The target was a DUF2642 domain-containing protein from Thermoanaerobacterium.

Target sequence: MEKLEDFLSQLLLALLLSYIEENSKKGKYKYDCCLEDEFNRLKNQYIKIYTQSNVIEGTVSEIGSDFIKIDCKKTNASYIVPKSSIYVIEKGVNRYEVS

Starting minibinder: SNSYGYMTARPFVRLLTRAAERQGETLSKEEMRDAYELFMRIDAGEVEDEEELEALREQVEGMSPTERADAFLRFIIRIVRRRRAAQ

Co-folded model of the target and the binder:
């Protein structure tokens, strides 16, 4: 069980690193698949998101058509993050719970 | 643990499509959806193919991150296609 969790975490990291490498190879891809808006259920949840260049942690305060807004208490700032820039989402990372 | 992470659909499908292309294959939208749903279930710990997943774990030991990702994506494609063929 612990070995499976470690393996799955390593796979997620491997996927993230592979995507970062693939995305750095500038070029157009004809596959732009967004099967459904997976972000709508995140409103008011505390999450940590990973993009190509940074990590943003906070509470999702708004979900637009092509962005989400994250309020970060640590920096006392709000971030407008394009949905297309978000590669990995991590839930349950903070003791704060948003109801 | 209370926390877990997952890759969003867009980057996952892009990697999945690249893995299929390296094998000369084209995935349907239904196959892409099934693959992402399978990925999400595995990531959540809902493992129906434990023996094959364990074999994958052994297979990728010592591989680079890119090689591990490719092996996993090919594993996903194989399972999705096997399940669809059994319908």
């Amino acid at each position: 069980m612990e070995k499976l969790e470690d393996f799955l975490s390593q796979l997620l990291l491997a996927l993230l690193l592979s995507y970062i490498e693939e995305n750095s190879k500038k070029g157009k891809y004809k596959y732009d698949c967004c099967l459904e808006d997976e972000f709508n259920r995140l409103k008011n949840q505390y999450i940590k998101i990973y993009t190509q260049s940074n990590v943003i942690e906070g509470t999702v305060s708004e979900i637009g058509s092509d962005f989400i807004k994250i309020d970060c208490k640590k920096t006392n700032a709000s971030y407008i993050v394009p949905k297309s820039s978000i590669y990995v989402i991590e839930k349950g990372v903070n003791r704060y719970e948003v109801s | 643990s209370n926390s877990y992470g997952y890759m969003t659909a867009r980057p996952f499908v892009r990697l999945l499509t690249r893995a299929a292309e390296r094998q000369g294959e084209t995935l349907s939208k239904e196959e892409m959806r099934d693959a992402y749903e399978l990925f999400m279930r595995i990531d959540a710990g809902e493992v129906e193919d434990e023996e094959e997943l364990e074999a994958l774990r052994e297979q990728v030991e010592g591989m680079s991150p890119t090689e591990r990702a490719d092996a996993f994506l090919r594993f996903i494609i194989r399972i999705v296609r096997r399940r669809r063929a059994a319908q």

All structures and changes in binding here were computed, not measured.

The first design was Tyr6Ile/Arg68Lys. On the binder's strand, Tyr6 paired its backbone with target Ile89 and lay against Ile89 and Lys91, while binder Arg68 hydrogen-bonded to target Gln10. The change seemed to hurt predicted binding badly, so the start remained the incumbent. No reliable pose emerged to show which substitution was responsible.

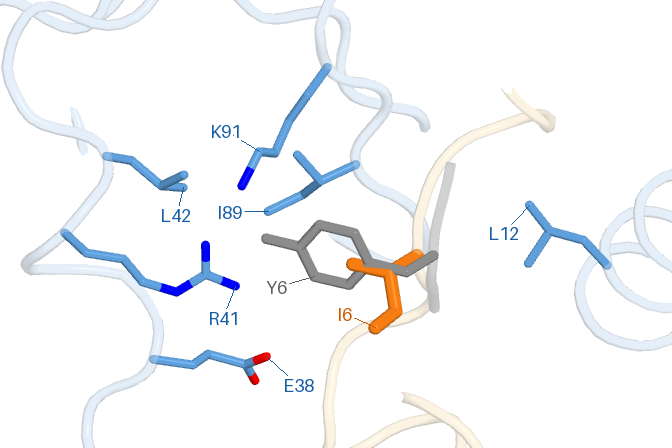
Tyr6Ile overlaid on the earlier pose, with the old side chain gray, the new one orange and target residues, including Ile89 and Lys91, blue. Each close-up shows one of several predicted models, with close polar atoms joined by dashes; the text goes by what most predictions agree on, which may be fewer bonds.

Gly5Leu/Thr66Arg changed a strand glycine that grazed target Leu12, Ile89 and Glu90, and a fourth-helix threonine hydrogen-bonded to target Glu21. The pair was expected to strengthen the complex, and this became the incumbent. Leu5 rested on target Tyr50, Val88 and Glu90, and Arg66 formed a salt bridge with Glu21. Added burial, charge pairing or both could have helped.

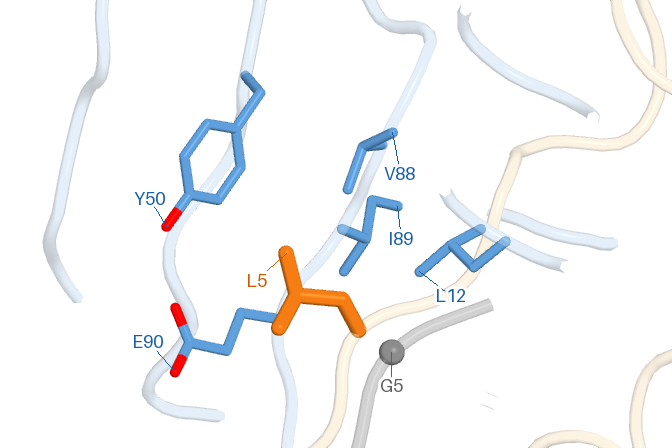
Gly5Leu beside target Tyr50, Val88 and Glu90.

Ala9Gly/Arg33Pro altered two helical residues touching target Leu35, with the Ala9 backbone also bonded to target Glu38. The modelled interface was plausibly far less stable, and the pair was dropped. The binder could not be placed with confidence. Glycine and proline both tend to destabilize helices, so either may have disturbed the fold.

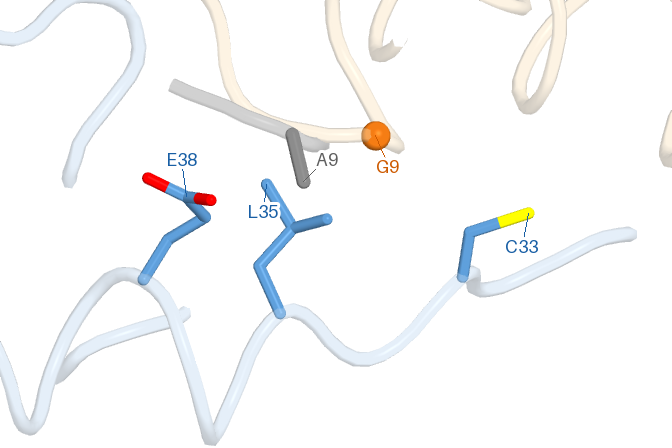
Ala9Gly near target Leu35 and Glu38.

Tyr6Trp/Asp43Tyr enlarged the ring against target Ile89 and Lys91 and replaced a second-helix aspartate that had no consistent partner. The change seemed to do nothing for predicted binding and was not kept. Trp6 preserved the old contacts, while Tyr43 met target Leu8 and Leu12 and hydrogen-bonded to their backbone. Why these additions brought no net gain was unclear.

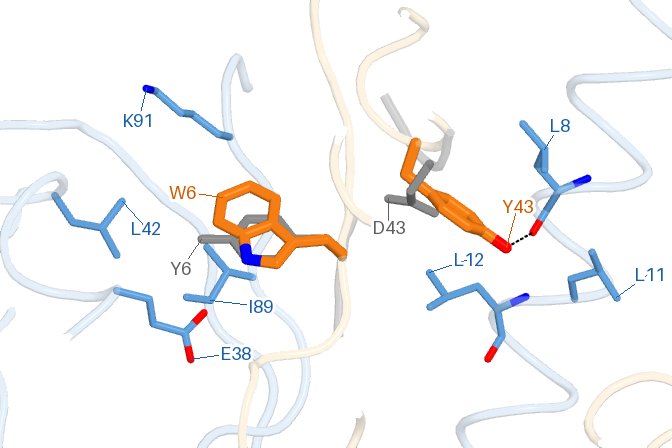
Tyr6Trp/Asp43Tyr with target Leu8, Leu12, Ile89 and Lys91.

In Arg14Phe/Phe72Val, the first-helix arginine had hydrogen-bonded to target Glu22 and Asn23 and touched Tyr29, and the fourth-helix phenylalanine had covered target Leu11 and Leu15. The substitutions were expected to strengthen the complex, and both were carried forward. Phe14 lay among target Tyr19, Glu22, Asn23 and Tyr29, while Val72 retained only Leu11. Removing a partly buried charge or relieving crowding might explain the gain, but neither substitution was tested alone.

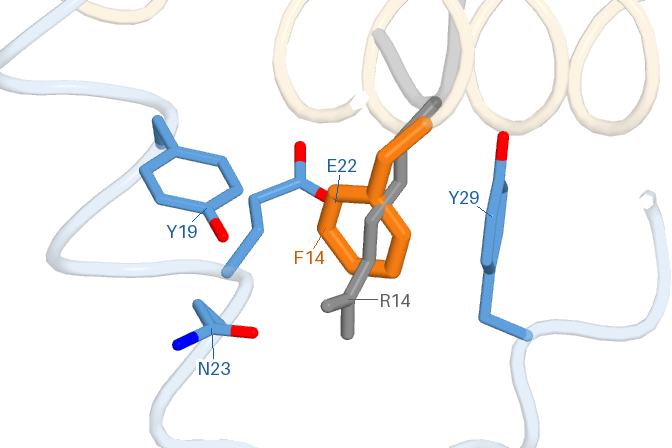
Arg14Phe among target Tyr19, Glu22, Asn23 and Tyr29.

Asp43Met replaced a second-helix residue that only brushed target Leu8 and Leu12. The computed interface was plausibly more stable, making this the incumbent. Met43 settled against target Leu8 and Leu11. A flexible, nonpolar chain probably suited these leucines better than a carboxylate, which is costly to remove from water.

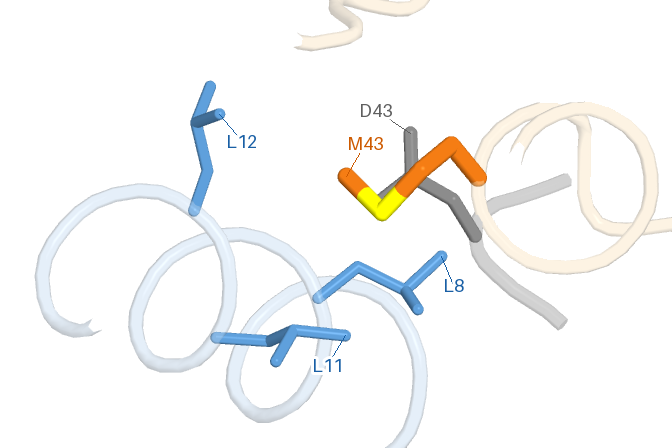
Asp43Met facing target Leu8, Leu11 and Leu12.

Arg57Ile/Ala69Phe changed a third-helix arginine lying on target Phe7 near Lys3, and a fourth-helix alanine against target Ala14 and Leu15. The change seemed to hurt predicted binding and was discarded. Ile57 touched target Leu4 and Phe7, but Phe69 lost Ala14, and binder Leu73 lost target Leu15. The ring may have been too bulky for closely packed helices, though its effect was not isolated.

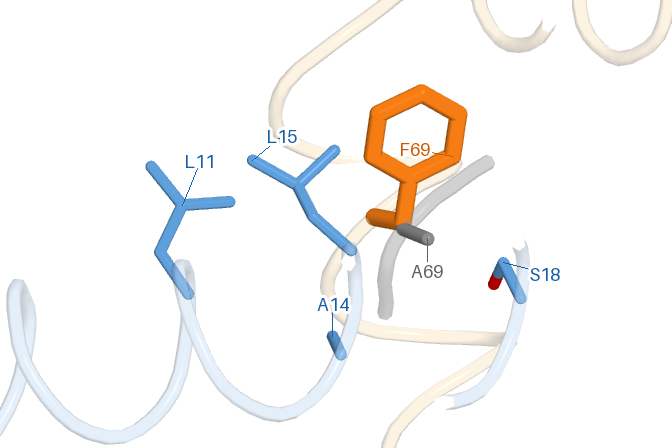
Ala69Phe beside target Ala14 and Leu15.

Leu5Val/Arg18Met shortened the strand residue touching target Leu12, Tyr50, Val88 and Glu90, and replaced a first-helix arginine salt-bridged to target Glu22. This was expected to weaken the complex greatly, so the incumbent stayed. The binder adopted another pose, with Val5 on target Leu15 and Glu90 and Met18 on target Glu5. Lost packing, the lost salt bridge or both may have let it move.

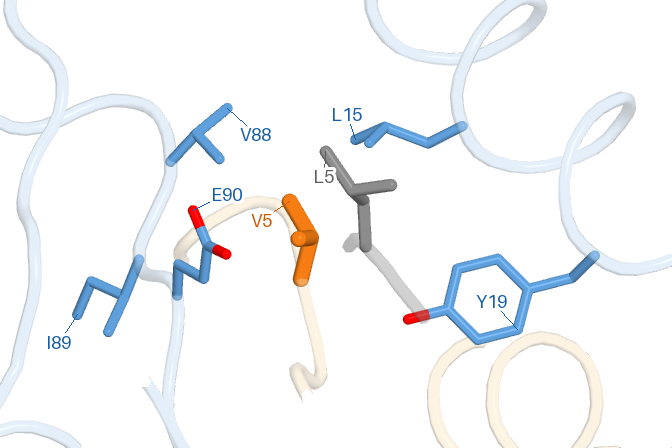
Leu5Val near target Leu15 and Glu90, with the old binder overlaid on the new pose.

Ser3Asn/Leu15His involved a loop serine touching target Glu90 and Gly92, and a first-helix leucine against target Leu15, Ser18, Tyr19 and Glu22. The modelled interface was plausibly much less stable, and neither was kept. Asn3 retained the serine's hydrogen bond to Glu90. His15 bonded to the backbone of target Leu15 but lost Glu22, as did binder Arg22. Burying a polar ring was one possible cost, although the asparagine could have contributed.

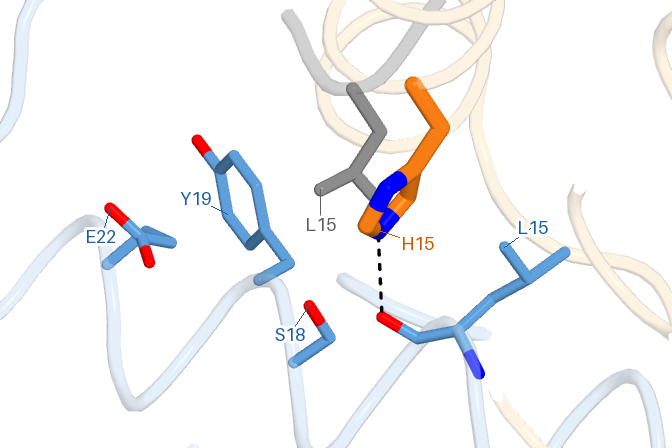
Binder Leu15His among target Leu15, Ser18, Tyr19 and Glu22.

Leu5Arg/Met32Gln changed the leucine on the target's Tyr50 and Val88 patch and a second-helix methionine that skimmed target Asp32 and Leu35. The change seemed to hurt in the prediction and was set aside. In a different pose, Arg5 still reached that patch but also touched target Leu15 and hydrogen-bonded to Ser18. The charge's need for a polar partner may have encouraged the shift.

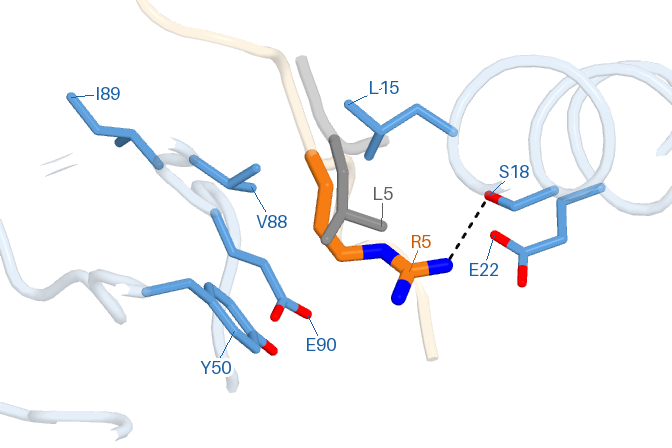
Leu5Arg near target Ser18, Tyr50 and Val88, with the old binder overlaid on the new pose.

Phe14Thr replaced the ring lying among target Tyr19, Glu22, Asn23 and Tyr29. It was expected to leave the complex about as strong, and Phe14 stayed. Thr14 touched only Tyr19, while binder Arg18 gained packing against target Glu22. The ring's wider reach was apparently dispensable, a reason not to credit the earlier paired gain to aromatic packing.

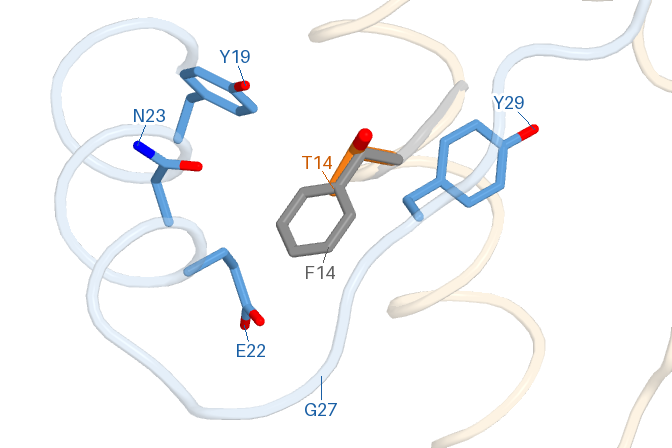
Phe14Thr near target Tyr19, Glu22 and Tyr29.

Thr8Asn altered the loop residue after the binder's strand, which hydrogen-bonded to the backbone of target Ile86 and Tyr87 and nestled against both and Ile89. The predicted interface was plausibly far less stable, so Thr8 was retained. No dependable pose was found. Threonine's compact pairing of a hydroxyl and a methyl probably provided a fit that asparagine could not reproduce.

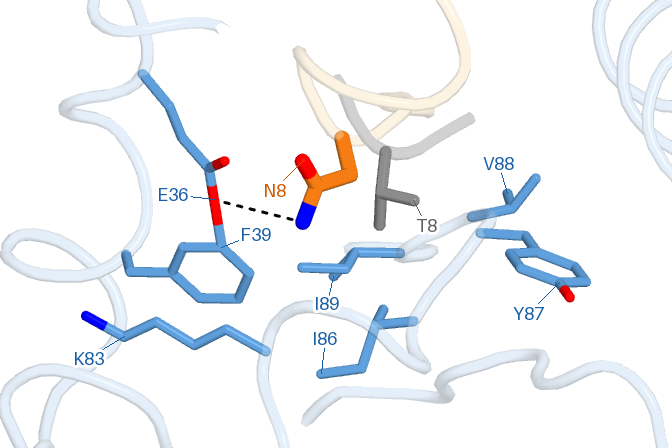
Thr8Asn beside target Ile86, Tyr87 and Ile89.

Ser3Met/Arg66Lys exchanged the serine hydrogen-bonded to target Glu90 and the arginine paired with target Glu21 near Lys25. The change seemed to hurt computed binding and was not adopted. Met3 touched target Glu90 and Gly92 without the hydrogen bond, while Lys66 kept the salt bridge. The missing bond or lysine's different geometry could have accounted for the loss.

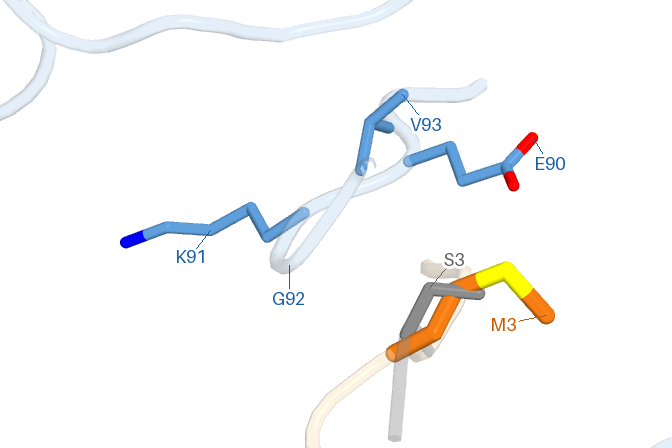
Ser3Met beside target Glu90 and Gly92.

Arg57Leu replaced the arginine resting on target Phe7, close to the like charge of Lys3. It was expected to leave the complex essentially unchanged, and the incumbent stood. Leu57 still touched Phe7, which gained binder Val72 as a neighbour and lost binder Leu53. This suggested that the nearby positive charges had cost little.

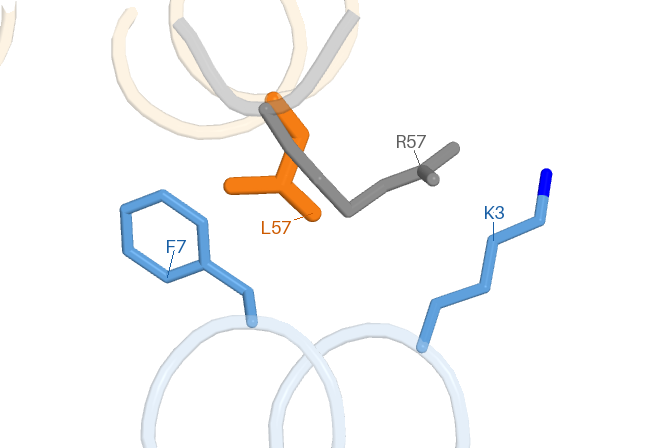
Arg57Leu near target Lys3 and Phe7.

Leu5Ile moved the branch point of the side chain against target Leu12, Tyr50, Val88 and Glu90. The modelled interface was plausibly less stable, so leucine stayed. Ile5 reached the same residues, but binder Ser3 lost its hydrogen bond and packing with Glu90. Branching next to the backbone may have nudged the strand, though contacts gained elsewhere made the explanation uncertain.

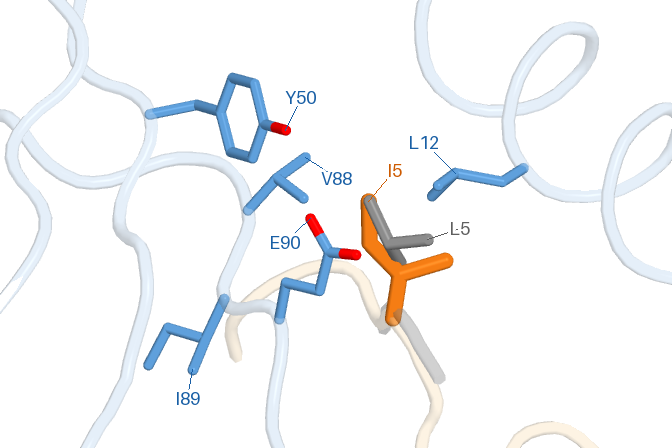
Leu5Ile with target Leu12, Tyr50, Val88 and Glu90.

Pro65Tyr replaced a fourth-helix proline touching target Ala14 and Leu17. The change seemed to make no difference to predicted binding and was left out. Tyr65 kept both contacts, added target Ser18 and hydrogen-bonded to Glu21. Binder Arg68 meanwhile lost target Gln10 and Ala14, perhaps cancelling the benefit.

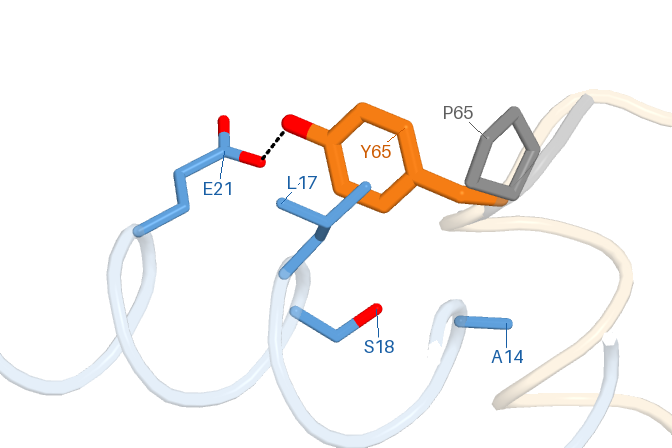
Pro65Tyr beside target Ala14, Leu17, Ser18 and Glu21.

Tyr6Phe/Arg68Met removed the hydroxyl from the ring on target Ile89 and Lys91 and replaced the arginine against target Gln10 and Ala14. The pair was expected to leave the complex about as stable, and was not carried forward. Phe6 kept the tyrosine's contacts, suggesting that the hydroxyl mattered little. Met68 additionally reached target Phe7 and Leu11, without evident net benefit.

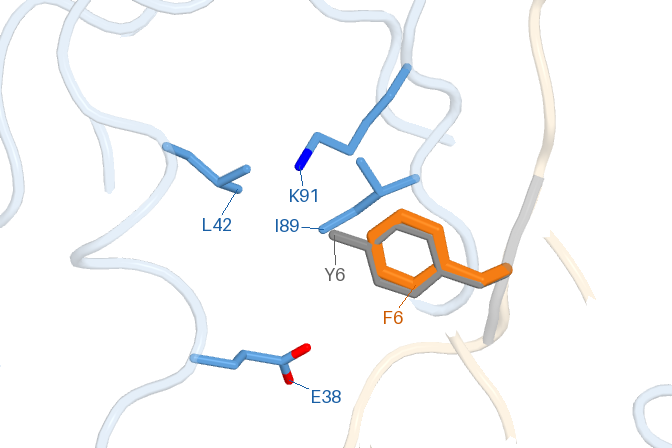
Tyr6Phe beside target Ile89 and Lys91.

Ser1Tyr/Met43Tyr changed the terminal serine, which grazed target Gly92 and Asn94, and the methionine on target Leu8 and Leu11. The computed interface was plausibly much less stable, and the incumbent remained. Tyr1 touched Asn94, while Tyr43 again engaged target Leu8 and Leu12, missing Leu11. Since the earlier Tyr43 design had only matched one with aspartate, tyrosine may have forfeited methionine's advantage, though neither design isolated it.

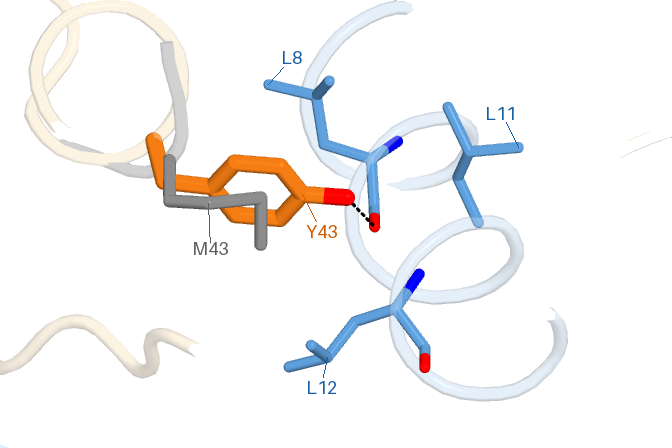
Met43Tyr facing target Leu8, Leu11 and Leu12.

Ser3Gln/Arg57Met replaced the serine bonded to target Glu90 and the arginine on target Phe7. The change seemed to do nothing to modelled binding and was not kept. Gln3 preserved the hydrogen bond, and Met57 lay against target Lys3, Leu4 and Phe7. Both probably filled much the same roles as the residues they replaced.

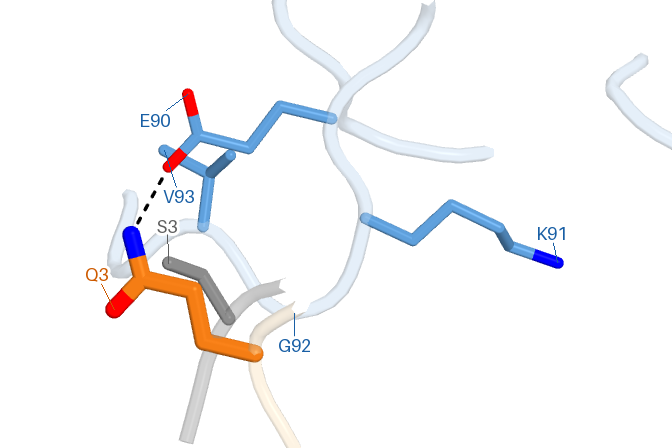
Ser3Gln beside target Glu90 and Gly92.

The best design overall carried Gly5Leu/Arg14Phe/Asp43Met/Thr66Arg/Phe72Val and was predicted to bind far better than the start.

Final sequence: SNSYLYMTARPFVFLLTRAAERQGETLSKEEMRDAYELFMRIMAGEVEDEEELEALREQVEGMSPRERADAVLRFIIRIVRRRRAAQ

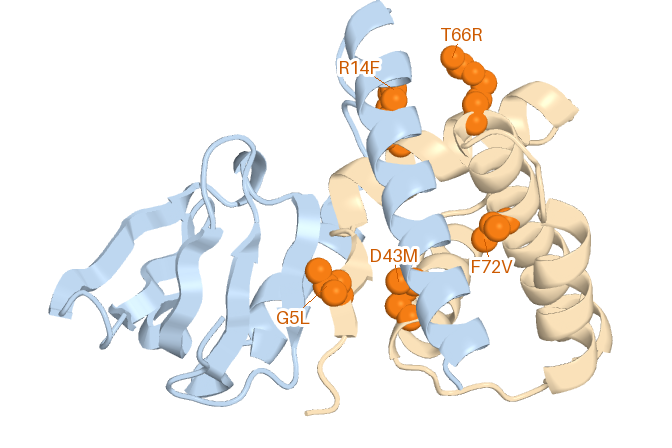
The final complex, with the target pale blue, the binder pale orange and side chains that differ from the start as orange spheres.

The predictions favored a binder strand paired with target Ile89 and Lys91. Along and beside it, they preferred leucine at binder position 5 against target Tyr50 and Val88, and threonine at 8 against target Ile86 and Tyr87. Each aromatic residue tried at 6 was tolerated, as were serine and glutamine at 3, both bonding to target Glu90.

On the binder's helices, they favored methionine at 43 for target Leu8 and Leu11. The best-ranked designs also had leucine at 15, a small alanine at 69, valine at 72, and arginines at 18 and 66 facing target Glu22 and Glu21, although that evidence came from paired substitutions. Binder positions 14, 57, 65 and 68 accepted quite different side chains, and extra contacts there did not reliably improve predicted binding.

The predictions argued directly against isoleucine at 5 and asparagine at 8. With less certainty about the individual substitutions, they also disfavored valine or arginine at 5, isoleucine at 6, histidine at 15, large rings at 43 or 69, and helix breakers at 9 and 33.